Target: alpha-L-arabinofuranosidase (the chain shown may be one domain of it), sequence MWVICDAENCHLFSSDANGHLYRSQTTLANFPSGFDNTVIALSDTDKNNLYEASNVYRVEGGDYVLLVEAIGTDNARYFRSWTATSLSGTWTPLAATESEPFAGSRNVAFSGPSWTKSISHGEVVRENTDQTLTISPCKLQYLYQGVSPTASGDYNALPWQLALLTQTNSAC
Starting binder, a 63-residue minibinder and the first reference: GHIPFFLSKEGMRRLRMLLDFLYRYYVNGSEEMIEEMISIANENISEEEMKKKFEEVLKKFKR

Here is the predicted structure of the unmutated complex.
Amino acid sequence: MWVICDAENCHLFSSDANGHLYRSQTTLANFPSGFDNTVIALSDTDKNNLYEASNVYRVEGGDYVLLVEAIGTDNARYFRSWTATSLSGTWTPLAATESEPFAGSRNVAFSGPSWTKSISHGEVVRENTDQTLTISPCKLQYLYQGVSPTASGDYNALPWQLALLTQTNSAC
Amino acid sequence: GHIPFFLSKEGMRRLRMLLDFLYRYYVNGSEEMIEEMISIANENISEEEMKKKFEEVLKKFKR
Repeated sequence: MWVICDAENCHLFSSDANGHLYRSQTTLANFPSGFDNTVIALSDTDKNNLYEASNVYRVEGGDYVLLVEAIGTDNARYFRSWTATSLSGTWTPLAATESEPFAGSRNVAFSGPSWTKSISHGEVVRENTDQTLTISPCKLQYLYQGVSPTASGDYNALPWQLALLTQTNSAC
Repeated sequence: GHIPFFLSKEGMRRLRMLLDFLYRYYVNGSEEMIEEMISIANENISEEEMKKKFEEVLKKFKR
């Protein structure tokens, strides 16, 4: 689940782990209560393409970015991305394929040995904490969780470790 | 529907503590400082010890 607010409403994003990302909303005055008007924000016929964790941020300049965790053909977790001009608007693919993702083993360069195949649930490091969740588009730092590709057992019981991903290309 | 939390409760608690500290005390966006704090968050230590070590790292990178 993920909550982000604009000037009028707070929006709740949630994944069903079955190829849907849902969005509901409430007014700022009713928050954290009264979430209603649930819609499908994203849909994919392959449940692995829209699986679990999501992040939504306002980018300085007014647009929004949405990240959704997917399961790759190698069974590793990665993140796909979309953009929109409003939280309730149409989400347009940004880096939304397994070969060209937002973040995954296929596009991440490791400073040392490749210690994880999965890039799992995390957050962008940011300088403010207001409900707009505003980030700079310049030199993003994504704090993520990875795990040894040889680890086995229940997914939530694996020995996940925190690590930092730094954007190497900048739109600034 | 509500989606079950996939990562361990401990892992998510460590992530939240690190983010809260970085927000409160974020200085210059130093990648080196953040990496040291991540190393601390990955240790098998108590919340109290983690906060103490975060403060030590902040002093080291103070301008």

Structures and binding outcomes alike in this note come from a structure prediction model; none is measured.

## I to L at position 34

Scoring of I to L at position 34 against the target is predicted to place it about level with the reference. I34 sits in the binder's second helix, where it packs on the target's L164. The model does not place the variant reliably enough to say what L34 touches. Leucine and isoleucine are both nonpolar and equal in size, which probably explains why so little changes. The reference keeps I34.

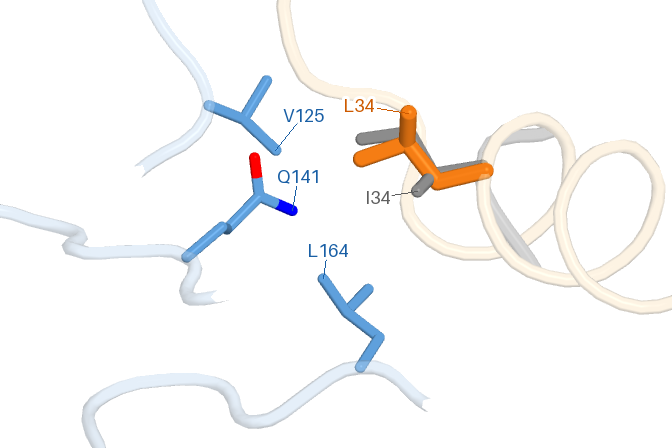
Close-up of I to L at position 34, with the old side chain in gray, the new one in orange and the target's V125, Q141 and L164 in blue. Dashes in these pictures mark polar contacts in a single prediction; only those that persist from model to model count as bonds in the text.

## R to Q at position 14, L to F at position 15, N to T at position 42

The predicted effect of these three substitutions together on binding, judged against the reference, is a reduction. In the reference, R14 in helix 1 makes only marginal contact with the target's L162. L15, also in helix 1, packs on the target's L143 and L162. N42 in helix 2 packs on Q161 and L162, and its side chain hydrogen-bonds to the backbone of L162. The variant has no dependable pose, so its contacts are unknown. The larger phenylalanine may fit poorly and threonine may not replace the asparagine's bond, but the trial cannot separate the three changes. The reference is unchanged.

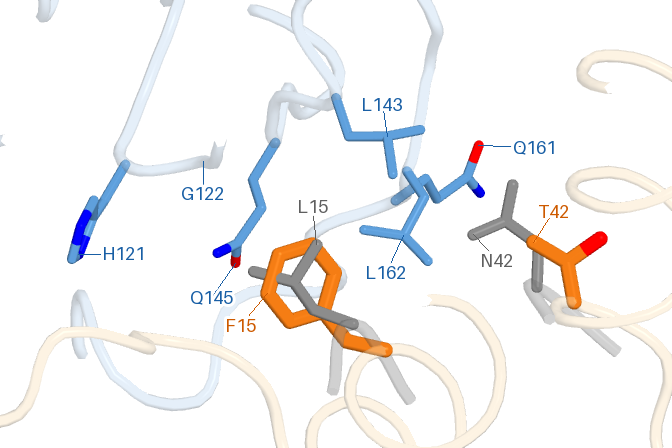
Close-up of L to F at position 15 and N to T at position 42, with the target's H121, G122, L143, Q145, Q161 and L162.

## E to P at position 31, I to D at position 38, S to I at position 39

When introduced into this binder together, these three substitutions are predicted to impair binding to the target. All three positions lie in helix 2. In the reference, E31 hydrogen-bonds to the target's T166, I38 packs on L143, L162, A163 and L164, and S39 has no lasting contact. The new side chains cannot be placed with confidence. A charged aspartate is likely a poor match for the nonpolar surface under position 38, and proline tends to disturb helices, but neither can be singled out as the cause. The reference stays as it is.

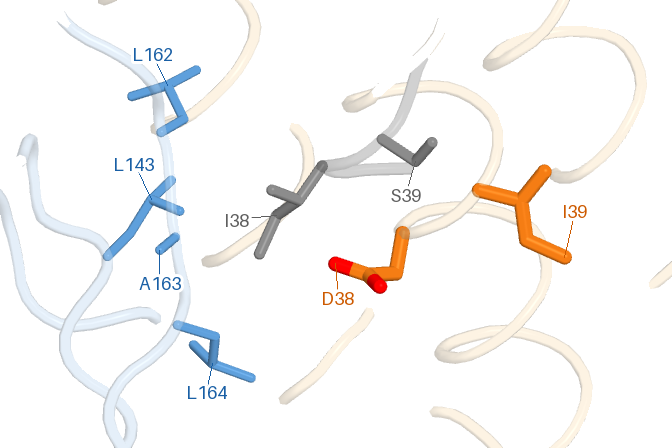
Close-up of I to D at position 38 and S to I at position 39, the variant laid onto the earlier design's pose, with the target's L143, L162, A163 and L164.

## I to V at position 38

For I to V at position 38, predicted binding to the target is steady. I38 packs on the target's L143, L162, A163 and L164; the smaller V38 keeps L162 and A163 only. Elsewhere, the binder's E31 now packs on T166. Valine is still nonpolar, which may be enough for this surface even with fewer contacts. I38 remains in the reference.

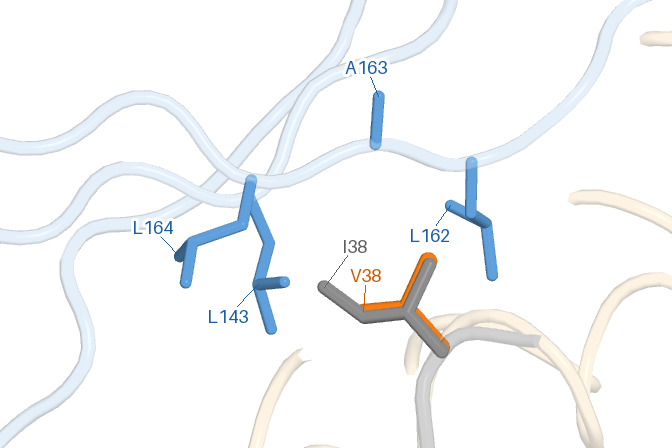
Close-up of I to V at position 38, with the target's L143, L162, A163 and L164.

## Y to N at position 23

Here's the takeaway for Y to N at position 23: predicted binding holds steady. Y23, in helix 1, packs on the target's N128 and T129. The contacts of N23 are not resolved with any confidence. Since a much smaller polar residue does about as well, the tyrosine's aromatic ring probably contributes little here. The reference keeps Y23.

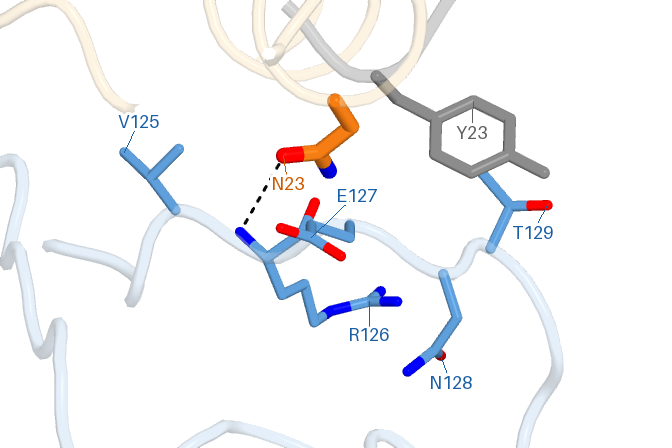
Close-up of Y to N at position 23, with the target's V125, R126, E127, N128 and T129.

## L to R at position 18

Assuming the binder acquires L to R at position 18, the complex with the target is predicted to be less stable. L18 lies in helix 1 and packs on the target's L143. No trustworthy position emerges for R18. A likely reason is that a charged side chain is a poor partner for a nonpolar leucine. The reference retains L18.

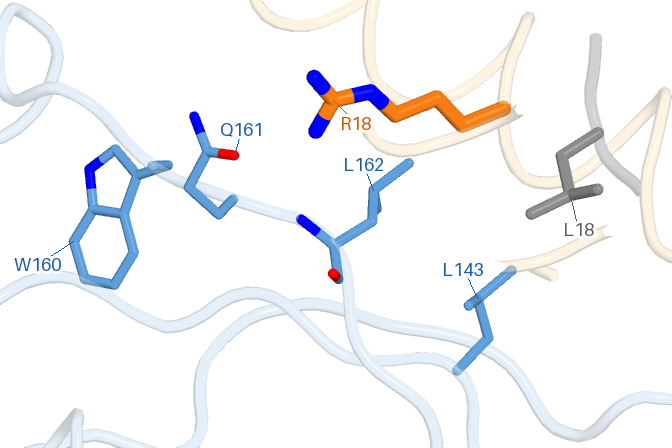
Close-up of L to R at position 18, the variant laid onto the earlier design's pose, with the target's L143, W160, Q161 and L162.

## G to V at position 11

Scoring of G to V at position 11 against the target is predicted to place it far above the reference. G11, in helix 1, has no side chain to offer and only grazes the target's Q145. V11 packs on Q145, W160 and L162. The whole pose shifts as well, and the binder's L7 no longer packs on H121. The added nonpolar surface against W160 and L162 plausibly accounts for part of the gain, though the shift makes its share hard to judge. V11 is carried forward into the new reference.

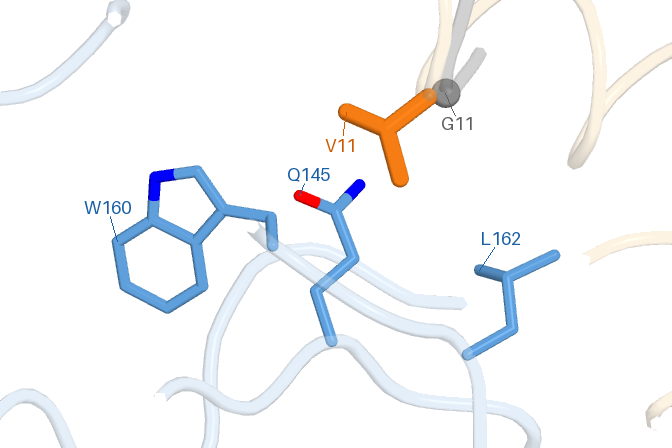
Close-up of G to V at position 11, with the target's Q145, W160 and L162.

## K to R at position 9

The predicted effect of K to R at position 9 on binding, judged against the reference, is an improvement. K9, in the loop before helix 1, has no lasting contact with the target. R9 hydrogen-bonds to the target's S120 and Q145 and packs on N156 and W160, although it also comes close to R77, which carries the same charge. The binder's Y23 gains packing on N128. The new hydrogen bonds and packing probably outweigh the repulsion from R77. R9 joins V11 in the reference.

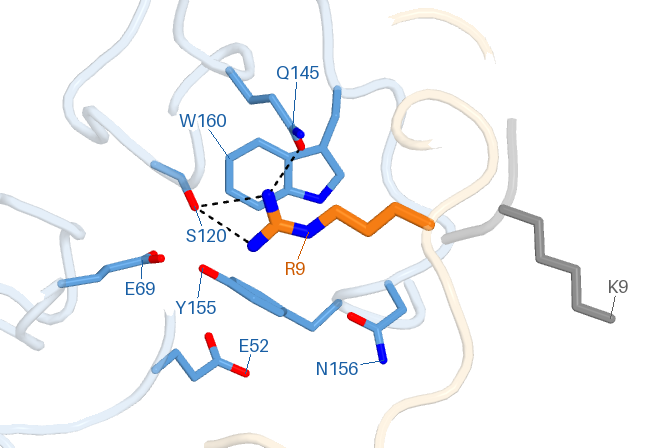
Close-up of K to R at position 9, the old binder laid onto the new pose, with the target's E52, E69, S120, Q145, Y155, N156 and W160.

## R to L at position 9

When introduced into this binder, R to L at position 9 is predicted to impair binding to the target severely. R9 hydrogen-bonds to S120 and Q145 and packs on N156 and W160. L9 keeps only the packing on N156. Leucine's side chain cannot form hydrogen bonds, so relief from the like charge of R77 seems not to make up for what is lost. The reference keeps R9.

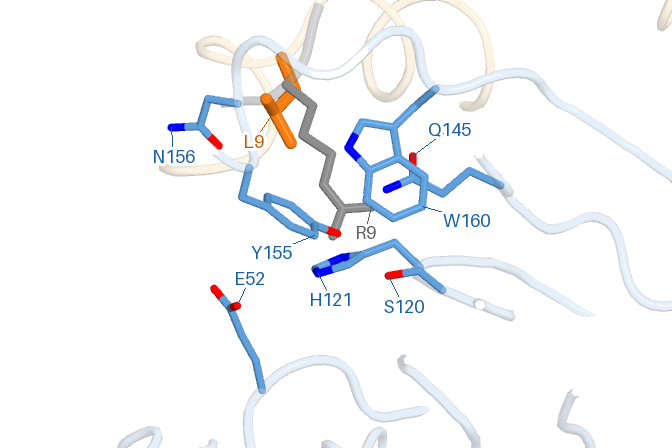
Close-up of R to L at position 9, with the target's E52, S120, H121, Q145, Y155, N156 and W160.

## H to K at position 2

For H to K at position 2, predicted binding to the target is about steady. H2 lies in the loop near the binder's start and, in the current reference, makes slight contact with the target's Y155. K2 makes no lasting contact. With so little contact to lose, a small effect is unsurprising. H2 stays.

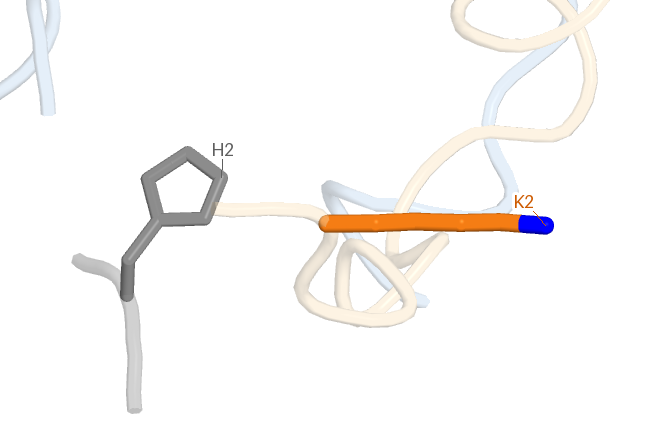
Close-up of H to K at position 2, the old binder laid onto the new pose, with no target residue close enough to be drawn.

## N to L at position 42

Here's the takeaway for N to L at position 42: predicted binding deteriorates sharply. N42, in helix 2, packs on the target's Q161 and L162 and hydrogen-bonds through its side chain to the backbone of L162. Where L42 sits is uncertain. Leucine cannot supply that side-chain hydrogen bond, which likely explains much of the loss. N42 is retained.

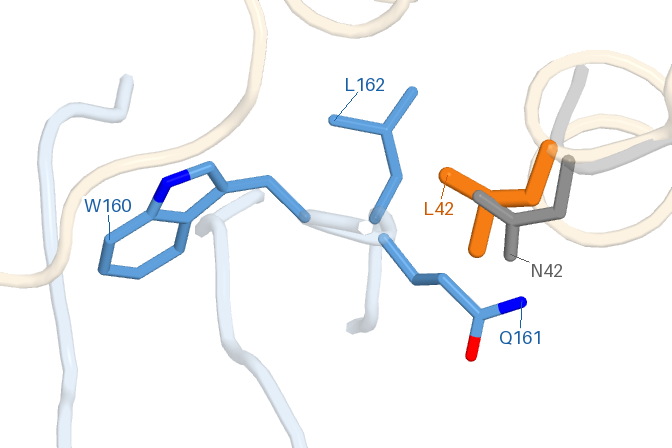
Close-up of N to L at position 42, the variant laid onto the earlier design's pose, with the target's W160, Q161 and L162.

## I to N at position 34

Assuming the binder acquires I to N at position 34, the complex with the target is predicted to be far less stable. I34, in helix 2, packs on the target's L164. The variant's pose is too uncertain to show what N34 contacts. Polar asparagine is probably a poor partner for L164, whereas leucine, nonpolar like isoleucine, is tolerated at this position in the earlier reference. I34 stays.

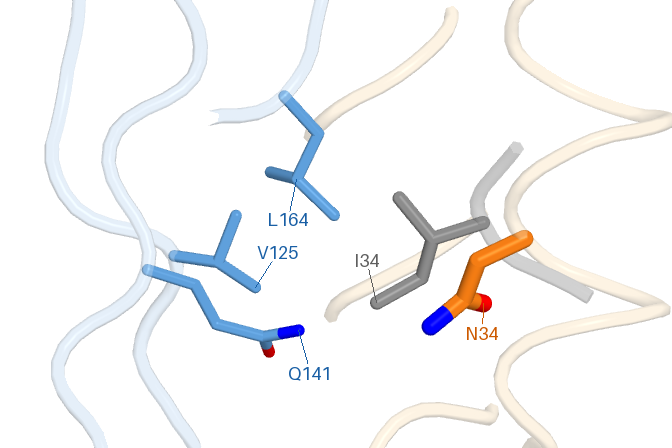
Close-up of I to N at position 34, with the target's V125, Q141 and L164.

## F to Y at position 6, E to M at position 31, E to I at position 35

Scoring of these three substitutions together against the target is predicted to place the variant far below the reference. F6, in the loop before helix 1, has no lasting contact in the current reference. In helix 2, E31 lightly touches the target's Q141, L164 and T166, and E35 packs on L164. None of the new side chains is placed reliably. The contacts do not explain so large a drop, and the trial does not show which change is responsible. The reference is unchanged.

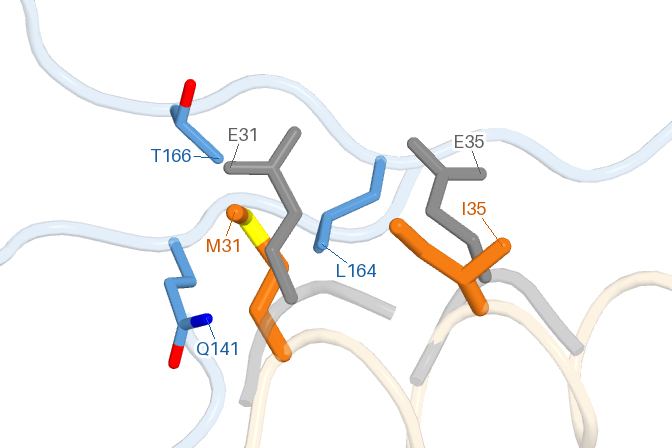
Close-up of E to M at position 31 and E to I at position 35, with the target's Q141, L164 and T166.

## V to S at position 11, E to N at position 31, I to V at position 38

The predicted effect of these three substitutions together on binding, judged against the reference, is an improvement. V11 packs on the target's Q145, W160 and L162; S11 gives up L162 but keeps the other two and adds a hydrogen bond to Q145. E31 has only light contact with Q141, L164 and T166, while N31 hydrogen-bonds to Q141 and packs on T166. V38 holds L162 and A163 but not the L143 and L164 that I38 also reaches. Elsewhere, the binder's I3 gains packing and a backbone-to-backbone hydrogen bond with M1, and Y23 trades N128 for T129. The new polar contacts may help, but the credit cannot be divided. S11, N31 and V38 all enter the reference, alongside R9.

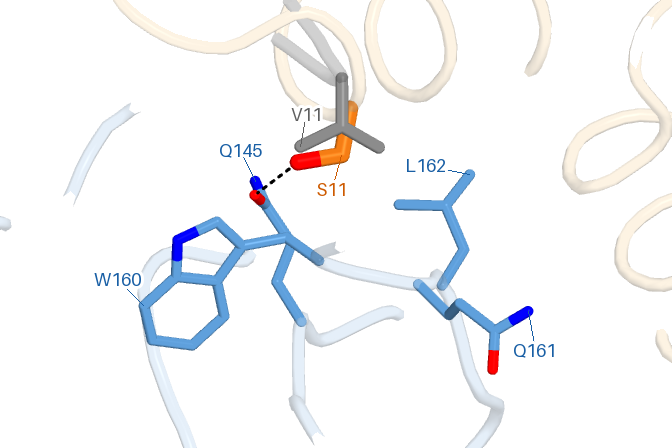
Close-up of V to S at position 11, with the target's Q145, W160, Q161 and L162.

## L to M at position 15

When introduced into this binder, L to M at position 15 is predicted to have almost no effect on binding to the target. L15, in helix 1, packs on the target's L143 and L162. M15 keeps both and adds G122. Both side chains are nonpolar and of similar size, which fits the near-equal result. L15 stays in the reference.

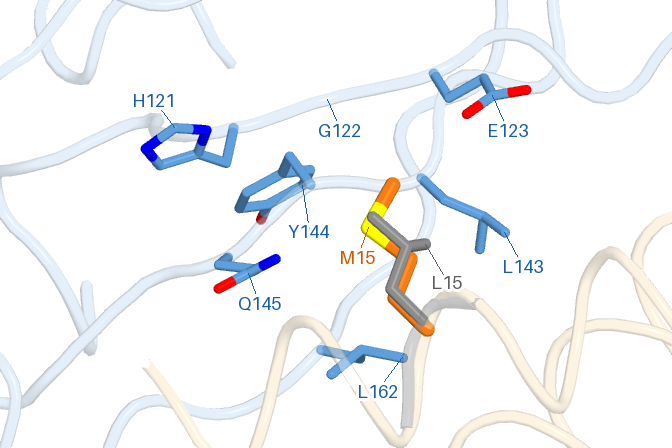
Close-up of L to M at position 15, with the target's H121, G122, E123, L143, Y144, Q145 and L162.

## V to P at position 27

For V to P at position 27, predicted binding to the target is about steady. V27 lies in the loop between the helices and has no lasting contact with the target. P27 packs on E127. This single extra contact, between a nonpolar side chain and a charged one, seems to be worth little. V27 is kept.

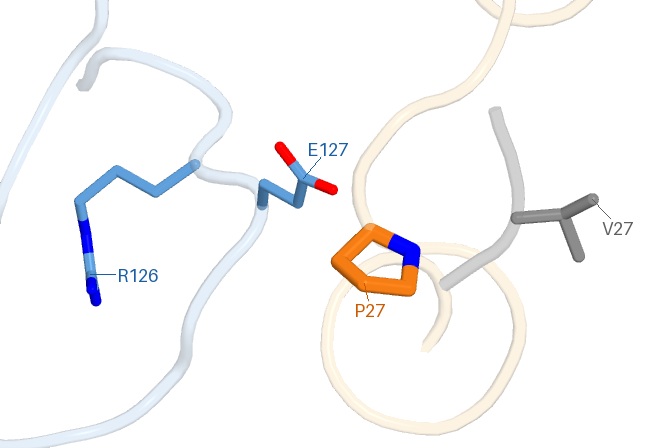
Close-up of V to P at position 27, the old binder laid onto the new pose, with the target's R126 and E127.

## R to Q at position 9

Here's the takeaway for R to Q at position 9: predicted binding deteriorates severely. In the current reference, R9 hydrogen-bonds to the target's S120, Q145 and Y155 and packs on N156 and W160, despite the nearby R77. Q9 has no lasting contact. The binder's L7 picks up H121, Q145 and Y155, but I3 loses its packing on V3 and S11 its packing on Q145. Glutamine is polar but shorter and uncharged, so it probably cannot stand in for arginine. R9 is retained.

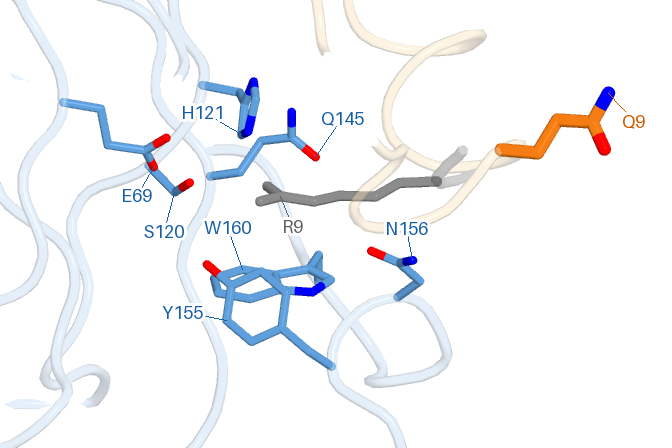
Close-up of R to Q at position 9, with the target's E69, S120, H121, Q145, Y155, N156 and W160.

## Y to K at position 23

Assuming the binder acquires Y to K at position 23, the complex with the target is predicted to be about as stable as before. In the current reference, Y23 hydrogen-bonds to the side chains of the target's E123 and R126 and to the backbone of V124, and packs on T129. K23 keeps T129 but sits near the like-charged R126. The contacts do not explain why losing those hydrogen bonds costs so little. Y23 stays in the reference.

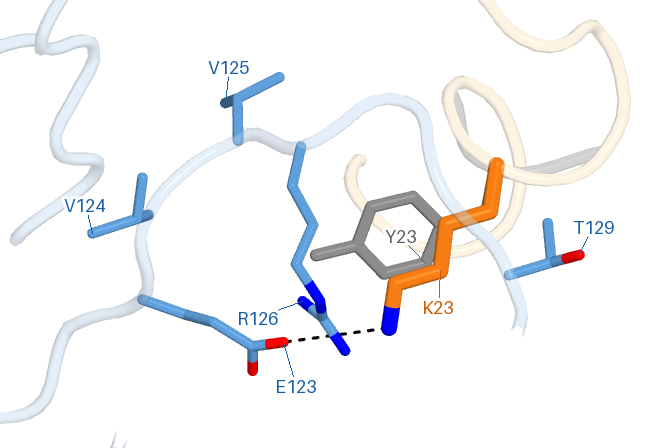
Close-up of Y to K at position 23, with the target's E123, V124, V125, R126 and T129.

## Final design

The best design is the reference carrying R9, S11, N31 and V38, in place of the starting K9, G11, E31 and I38. It is predicted to bind far better than the starting binder. Its sequence: GHIPFFLSRESMRRLRMLLDFLYRYYVNGSNEMIEEMVSIANENISEEEMKKKFEEVLKKFKR

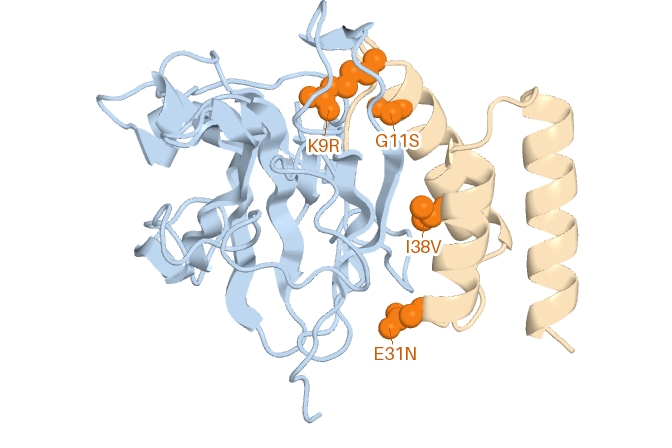
The whole final complex, with the target in pale blue, the binder in pale orange and the side chains that differ from the start as orange spheres.

## What this target wants from a binder

The predictions favor a nonpolar face across both helices, set against the target's L143, L162, A163 and L164. Position 18 favors leucine over arginine. Position 15 accepts leucine or methionine; phenylalanine is tried only alongside other changes, so its own effect is open. Position 34 favors a nonpolar residue, with isoleucine and leucine about equal and asparagine far worse. Position 38 accepts isoleucine or valine, while aspartate appears only in a weaker combination.

Polar side chains matter at particular points. Position 9 favors arginine specifically: lysine, leucine and glutamine are all predicted to be worse, so neither charge nor polarity alone seems sufficient. Position 42 favors asparagine, which bonds to the backbone of L162, and leucine there is best avoided. At position 11, valine is far better than glycine; serine is part of a further improvement, but its share is unknown, as is that of asparagine at position 31. R16, which forms a salt bridge with the target's E123, is never varied, so its importance is untested.

Positions 2, 23 and 27 tolerate the substitutions tried and offer room for other design needs. Overall, the predictions favor keeping charged or polar residues off the leucine-rich patch, and keeping the hydrogen-bonding side chains at positions 9 and 42.